# Substitutions in a helical minibinder against a fasciclin protein

A methionine, with its flexible, sulfur-containing side chain, stands out among the residues of this binding site. It belongs to the target, a Beta-Ig-H3/fasciclin protein from Haliscomenobacter, and shares a largely helical surface with other methionines, threonines and glycines. All structures and binding effects described here were predicted by computation, not measured.

Target sequence: MRLFTSAILGCLLMSLATSCGSSAAIPQMEDFNAVLKKVGNTTTYQMLIATAGGMPQLLGDKVKGTLIVPTDDAFNQLGGQALMDLMDAQKTADQMSMLKKHVLNLPLSPKKLAAMGSVTTVEGTSITVKNESNVLSFGDAKVISSWQTEEGMVYIVNKVIK

Starting binder, 84 residues: QDEIIRELEAEAGGDEELLELLILMVRFLRMAARQGKLDGLDKDKSRRVYKRFARKTLRQNIPDRELAARIAGKFDGFIDEIVQ

A model of the two together, with the target as the first chain:
Amino acid sequence: MRLFTSAILGCLLMSLATSCGSSAAIPQMEDFNAVLKKVGNTTTYQMLIATAGGMPQLLGDKVKGTLIVPTDDAFNQLGGQALMDLMDAQKTADQMSMLKKHVLNLPLSPKKLAAMGSVTTVEGTSITVKNESNVLSFGDAKVISSWQTEEGMVYIVNKVIK
Amino acid sequence: QDEIIRELEAEAGGDEELLELLILMVRFLRMAARQGKLDGLDKDKSRRVYKRFARKTLRQNIPDRELAARIAGKFDGFIDEIVQ
Repeated sequence: MRLFTSAILGCLLMSLATSCGSSAAIPQMEDFNAVLKKVGNTTTYQMLIATAGGMPQLLGDKVKGTLIVPTDDAFNQLGGQALMDLMDAQKTADQMSMLKKHVLNLPLSPKKLAAMGSVTTVEGTSITVKNESNVLSFGDAKVISSWQTEEGMVYIVNKVIK
Repeated sequence: QDEIIRELEAEAGGDEELLELLILMVRFLRMAARQGKLDGLDKDKSRRVYKRFARKTLRQNIPDRELAARIAGKFDGFIDEIVQ
């Protein structure tokens, strides 16, 4: 009796379930950093976090959470002056405030977010959450992809939350 | 360009995590400089802001102060080159 035979049968059943449903299981990654590297197009966000002193500056050492991560294209849409302001060493408080608008203190699934209708960021502001035509959004920022990790949820969005 | 990456590879000395950060910095600075050029930003101010940003990022991520300063010098030249 080989365990390999049982594993093959299990894989086949999962394949049938996947092809029968359009249910997309949220992709799993080890941690937040693994998502950022996997997705690509997150260079700006990664640099802003590195300059801020790392993720603990946003969540603390012990807190699971939710990251709302704008793409590089989303940051470019702000324009060159806004990008320069995000890099300006004389505007650190504004930069930290912006980063904290993209962090939630709880690991919130898409279902929970849609049911709540709004969330309060670590920065302290409330953001309306909508699920329209199966597109989750944080205010005007539409979710492109969703990721689950041991540290919580990551949502890649097409716009910077202001 | 390839020359800055070769210089940074030499400075990283086989530290793969450091090299990843330095490559991210190069990519980000190129993106910011390109967008600033498209928008007609003040070049002298842009150079000052980008150089301070690079120094801050390096200080926060490279404990060896002499190495961080040497790499900051490489970024100063790179930033002068891309902000034209």

The binder met the target through its second and third helices and the loop between them. Each trial altered the working design, meaning the best design so far, and was compared with it.

## Trial 1: S46T

The S46T variant's predicted binding paralleled that of the working design. Ser46, in the binder's third helix, had only grazed target Met84, and threonine, with its extra methyl group, rested against it. However, binder Leu41 lost Met84 and binder Ala32 lost target Met87, which may have offset the gain. Serine was retained.

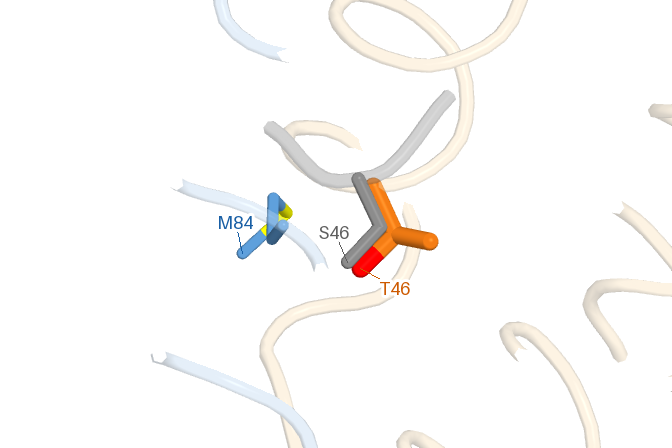
S46T beside target Met84, with the old side chain in gray, the new one in orange and target residues in blue. These views use one predicted model apiece and draw its polar contacts as dashes; some don't hold up in repeat predictions, and the text doesn't count them.

## Trial 2: F28I/Y50M/K56L

When F28I/Y50M/K56L was made, predicted binding stayed put. In the second helix, the smaller Ile28 kept the phenylalanine's contacts with target Thr44 and Met47 but no longer reached Met87. In the third, Met50 lay against target Met84 instead of Met87, and Leu56 gave up target Thr51 for a faint touch on Ala89. The set was tolerated but not adopted.

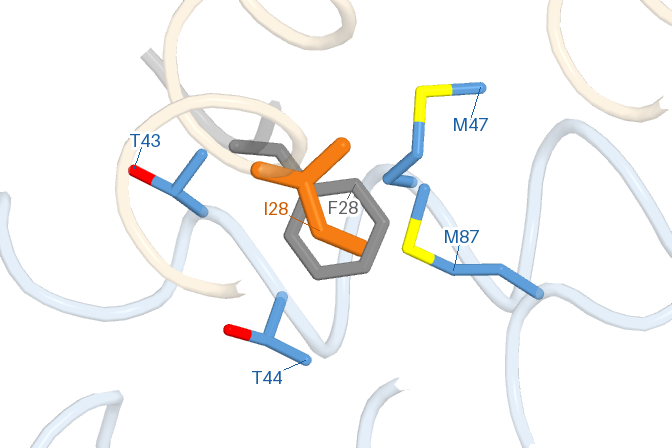
F28I with target Thr43, Thr44, Met47 and Met87.

## Trial 3: Q60K

In summary, Q60K was a neutral change in the predictions. Gln60, in the binder's third helix, formed a hydrogen bond to the backbone of target Thr51, and lysine did the same. Both side chains are long and carry a donor at the tip, so they plausibly filled the same role. Glutamine stayed.

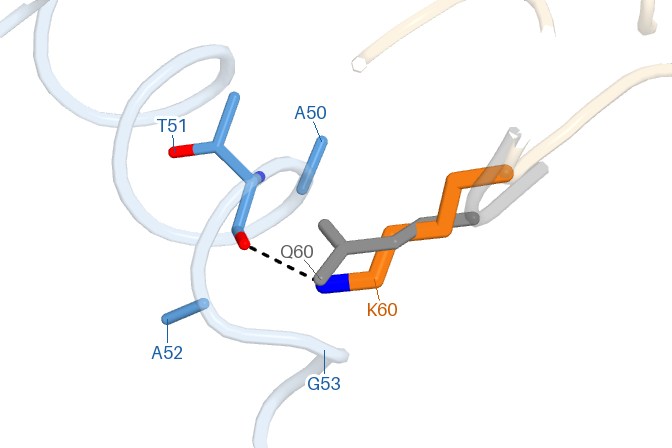
Q60K with target Ala50, Thr51, Ala52 and Gly53.

## Trial 4: K45M

The K45M variant matched the working design in modelled binding. Lysine and methionine at this third-helix position both leaned on target Met84. The hydrocarbon stem of lysine probably already supplied the nonpolar surface that methionine offered, and the substitution was set aside.

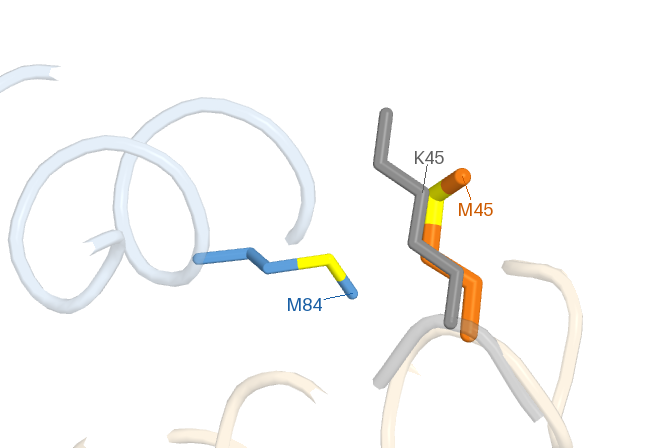
K45M beside target Met84.

## Trial 5: L24I

With L24I in place, computed binding held steady. Leu24, in the binder's second helix, lay across target Thr43, Gln46 and Met47. Isoleucine, equal in size but branched closer to the backbone, lost only Thr43. That contact appeared dispensable, though the working design kept leucine.

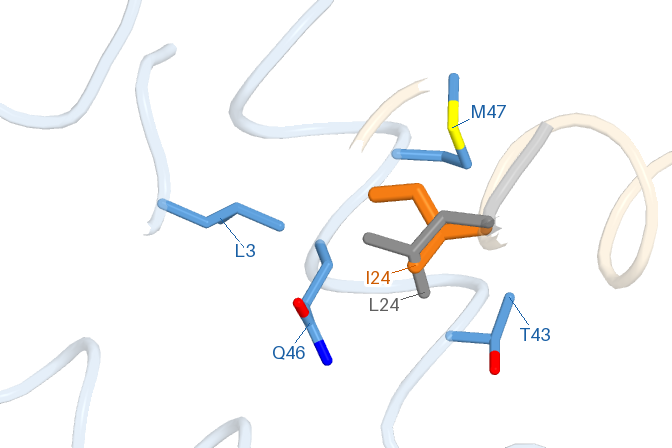
L24I with target Thr43, Gln46 and Met47.

## Trial 6: V49Y

The predicted result for V49Y was neutral. Val49, in the third helix, touched target Met84, Met87 and Asp88. Tyrosine added a hydrogen bond to Asp88 but lost Met87, as did binder Ala32. A polar bond that must compete with water may have done no more than repay the lost packing. Valine remained.

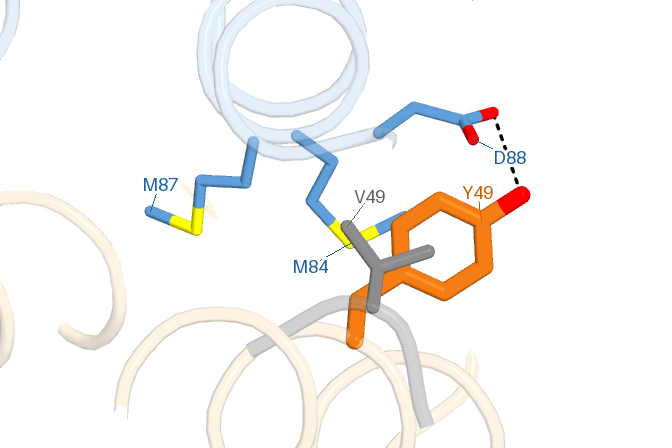
V49Y with target Met84, Met87 and Asp88.

## Trial 7: L21S/L41F/R52Y

The L21S/L41F/R52Y variant underperformed the working design in predicted binding. In the second helix, Leu21 had brushed target Met47 and Ala50, while serine brushed only Met47. In the loop, Phe41 kept leucine's contacts with target Gly80, Gln81 and Met84. In the third helix, Tyr52 settled against target Ala89, which arginine had scarcely reached.

These contacts did not clearly explain the decline. Removing a nonpolar side chain at position 21 was a possible cause, but it was not tested alone. The set was discarded.

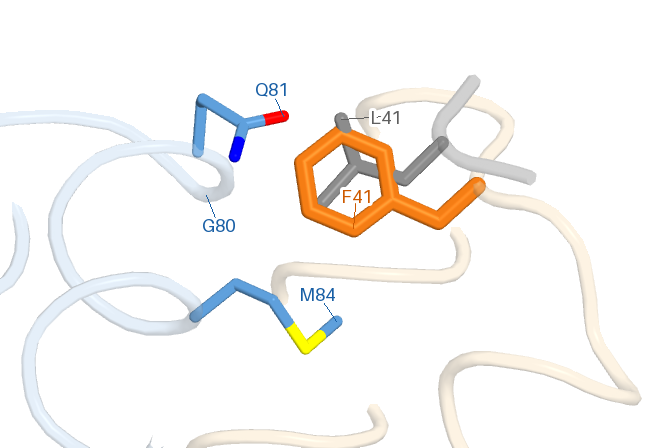
L41F with target Gly80, Gln81 and Met84.

## Trial 8: L24S/L41A/N61R

When L24S/L41A/N61R was introduced, predicted binding fell sharply. Ser24 retained target Met47 but lost Thr43 and Gln46. Ala41 withdrew from target Gly80 and Gln81 and only skimmed Met84. Arg61, in the third helix, made firmer contact with target Ala50 than asparagine had.

Shortening both leucines probably stripped away too much nonpolar surface, although the blame could not be divided among the substitutions. None was carried forward.

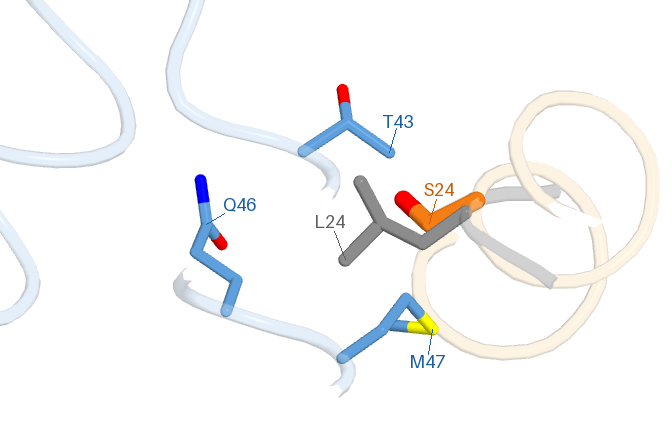
L24S with target Thr43, Gln46 and Met47.

## Trial 9: Y50F

The verdict on Y50F was a predicted improvement. Tyr50, in the binder's third helix, had rested on target Met87, whereas phenylalanine engaged both Met84 and Met87. Nearby contacts also shifted: binder Phe28 gained target Thr43 and binder Thr57 gained target Met47, while binder Gln35 lost target Gly79.

The residues differ only by a hydroxyl group, which is costly to bury without a hydrogen-bonding partner. Its removal likely let the ring fit better against the methionines. This variant became the working design.

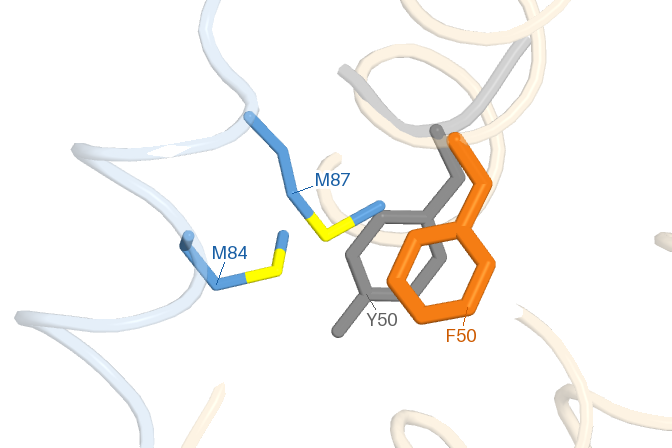
Y50F with target Met84 and Met87.

## Trial 10: R27K

The R27K variant's expected binding was level with that of the working design. Arg27, in the second helix, lay against target Thr43, and lysine preserved both this contact and the positive charge. Arginine's particular head group seemed unnecessary, but with nothing gained it was left in place.

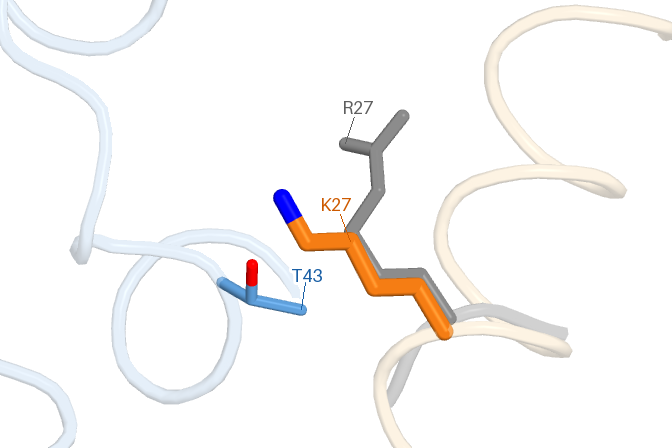
R27K beside target Thr43.

## Trial 11: E20D

Making E20D left predicted binding about where it was. Glu20, in the binder's second helix, formed a salt bridge with target Lys37. Aspartate, shorter by one carbon, could hardly reach that lysine. The bridge therefore seemed to contribute little, as is common for charge pairs exposed to water. Glutamate was kept.

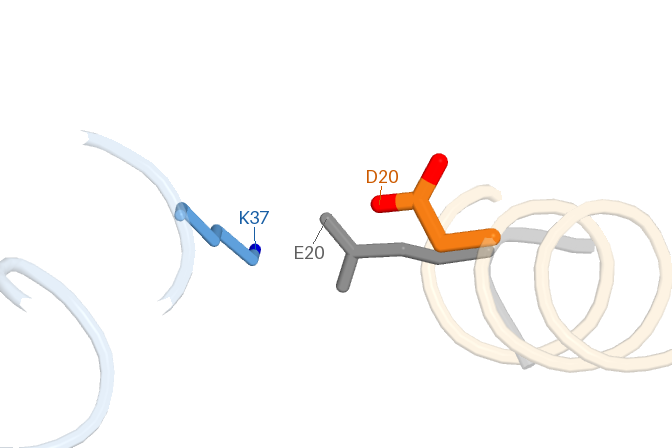
E20D beside target Lys37.

## Trial 12: L24M/K56N/Q60K

Taken together, L24M/K56N/Q60K was a predicted setback. Met24 kept the leucine's target partners, although binder Arg27 and Phe28 lost target Thr43. In the working design, Lys56 touched target Thr51 and formed a hydrogen bond with Thr92; the shorter asparagine did neither. Lys60 exchanged glutamine's contact with target Gly53 for a hydrogen bond to the Thr51 backbone.

Q60K alone had been neutral in the starting design, so suspicion fell on the other substitutions. Yet leucine at position 56 had also lost Thr51 without evident harm, leaving the cause uncertain. The set was dropped.

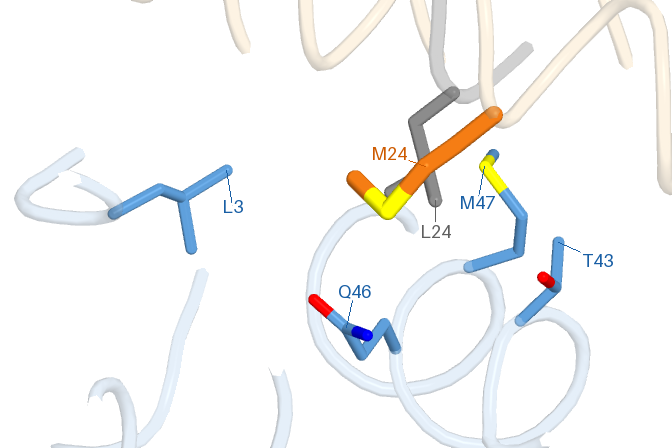
L24M with target Thr43, Gln46 and Met47.

## Trial 13: Q60R

The Q60R variant kept pace with the working design in computed binding. Where glutamine had touched target Gly53, arginine donated a hydrogen bond to the backbone of target Ala52. As with lysine, a different long polar side chain served about equally well, and Gln60 stayed.

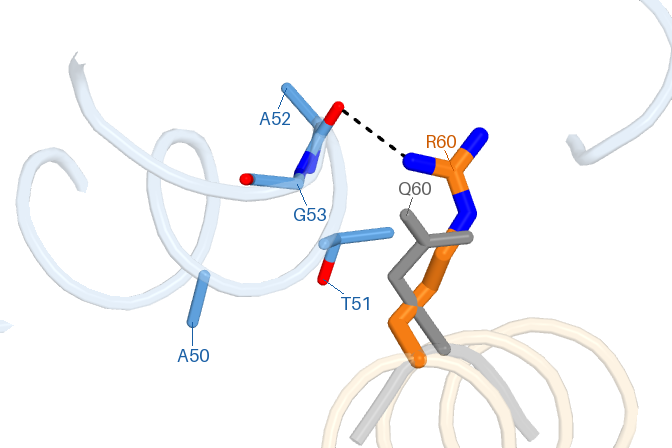
Q60R with target Ala50, Thr51, Ala52 and Gly53.

## Trial 14: A32I/Q35T/F53W

With A32I/Q35T/F53W, modelled binding did not move appreciably. In the second helix, Ile32 reached target Leu83, while Thr35, like the glutamine before it, only grazed target Asn76. In the third, Trp53 kept phenylalanine's contacts with target Met47, Thr51 and Met87 and added a hydrogen bond to Thr51. The larger ring was accommodated, but the combination offered no net advantage and was not kept.

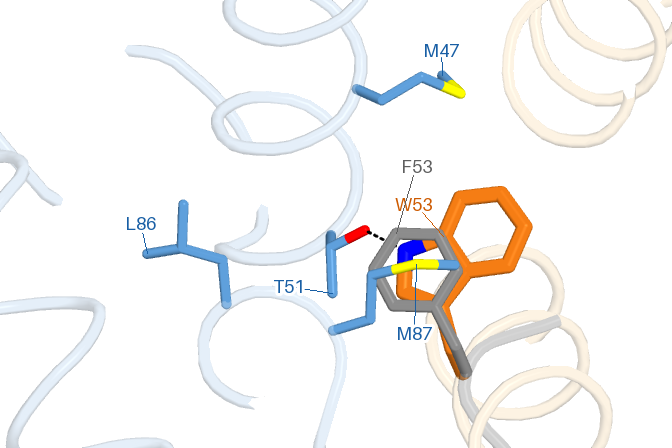
F53W with target Met47, Thr51, Leu86 and Met87.

## Trial 15: F28H/Q35L/G36M

Overall, F28H/Q35L/G36M was an improvement in predicted binding. All these positions lie in the binder's second helix. His28 lost target Thr43 but kept a ring against Thr44, Met47 and Met87, adding a hydrogen bond to Thr44. Leu35 spread over target Asn76, Gly79, Gly80 and Leu83, where glutamine had been making only slight contact with Asn76. Met36 had no lasting contact with the target, nor had glycine. Binder Asp39 also regained a hydrogen bond to the backbone of target Gly80.

Histidine plausibly suited a spot where a hydroxyl adjoins methionines, and leucine a shallow patch left open by glycines. Replacing glycine may also have steadied the helix. No substitution could be credited individually, and all were carried into the working design.

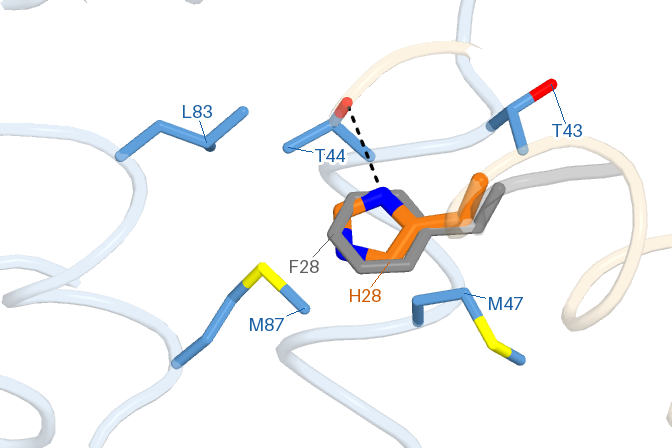
F28H with target Thr43, Thr44, Met47, Leu83 and Met87.

## Trial 16: L24M/F53R/N61H

The L24M/F53R/N61H variant fell short of the working design in predicted binding. Met24 traded target Thr43 for Phe4 and Met47. Arg53 formed hydrogen bonds to the backbone of target Met47 and Leu86 and still touched Met87, but lost the ring's packing against Met47 and Thr51. His61 touched target Ala50 without the backbone hydrogen bond that asparagine had made in the working design.

Placing a charge between methionines was a likely cost, though the other substitutions may have contributed. The set was not adopted.

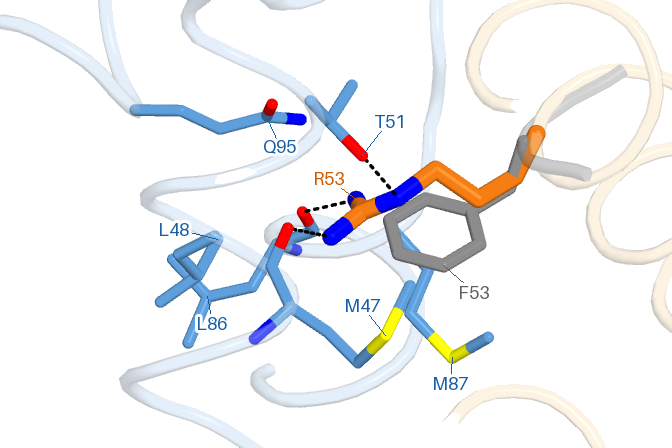
F53R with target Met47, Thr51, Leu86 and Met87.

## The final design

The best design combined Y50F with F28H/Q35L/G36M. It was predicted to bind better than the starting binder, and its interface was modelled with confidence.

Final sequence: QDEIIRELEAEAGGDEELLELLILMVRHLRMAARLMKLDGLDKDKSRRVFKRFARKTLRQNIPDRELAARIAGKFDGFIDEIVQ

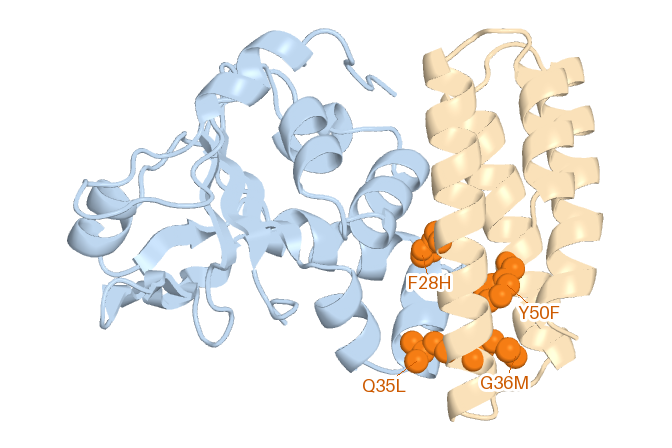
The whole final complex, with the target in pale blue, the binder in pale orange and the side chains that differ from the start as orange spheres.

## What this target wants from a binder

The predictions favored rings and nonpolar side chains over target Met47, Met84 and Met87. Binder positions 28, 50 and 53 carried this center, supported by Met25 and Val49. Phenylalanine was preferred to tyrosine at 50, the only gain traced to a single substitution. An aromatic ring suited 53, and histidine at 28 paired with target Thr44 as part of a favorable set.

Around the center, the models favored leucine at binder position 35, leucine or isoleucine at 24, and a sizable nonpolar residue at 41. Hydrogen bonds from binder Asp39, Lys56, Thr57 and Asn61 lined the rim, although their separate worth was not established. Binder positions 20, 27, 45, 46 and 60 accepted the alternatives tried singly, with no predicted gain.

The changes to avoid were seen only in combinations, so each remains a suspect. Chief among them were shrinking binder Leu24 and Leu41 together and putting a charge at 53, followed by serine at 21, methionine at 24 and asparagine at 56. An added hydrogen bond was not enough by itself: the predictions favored it where the surrounding nonpolar packing was preserved or extended.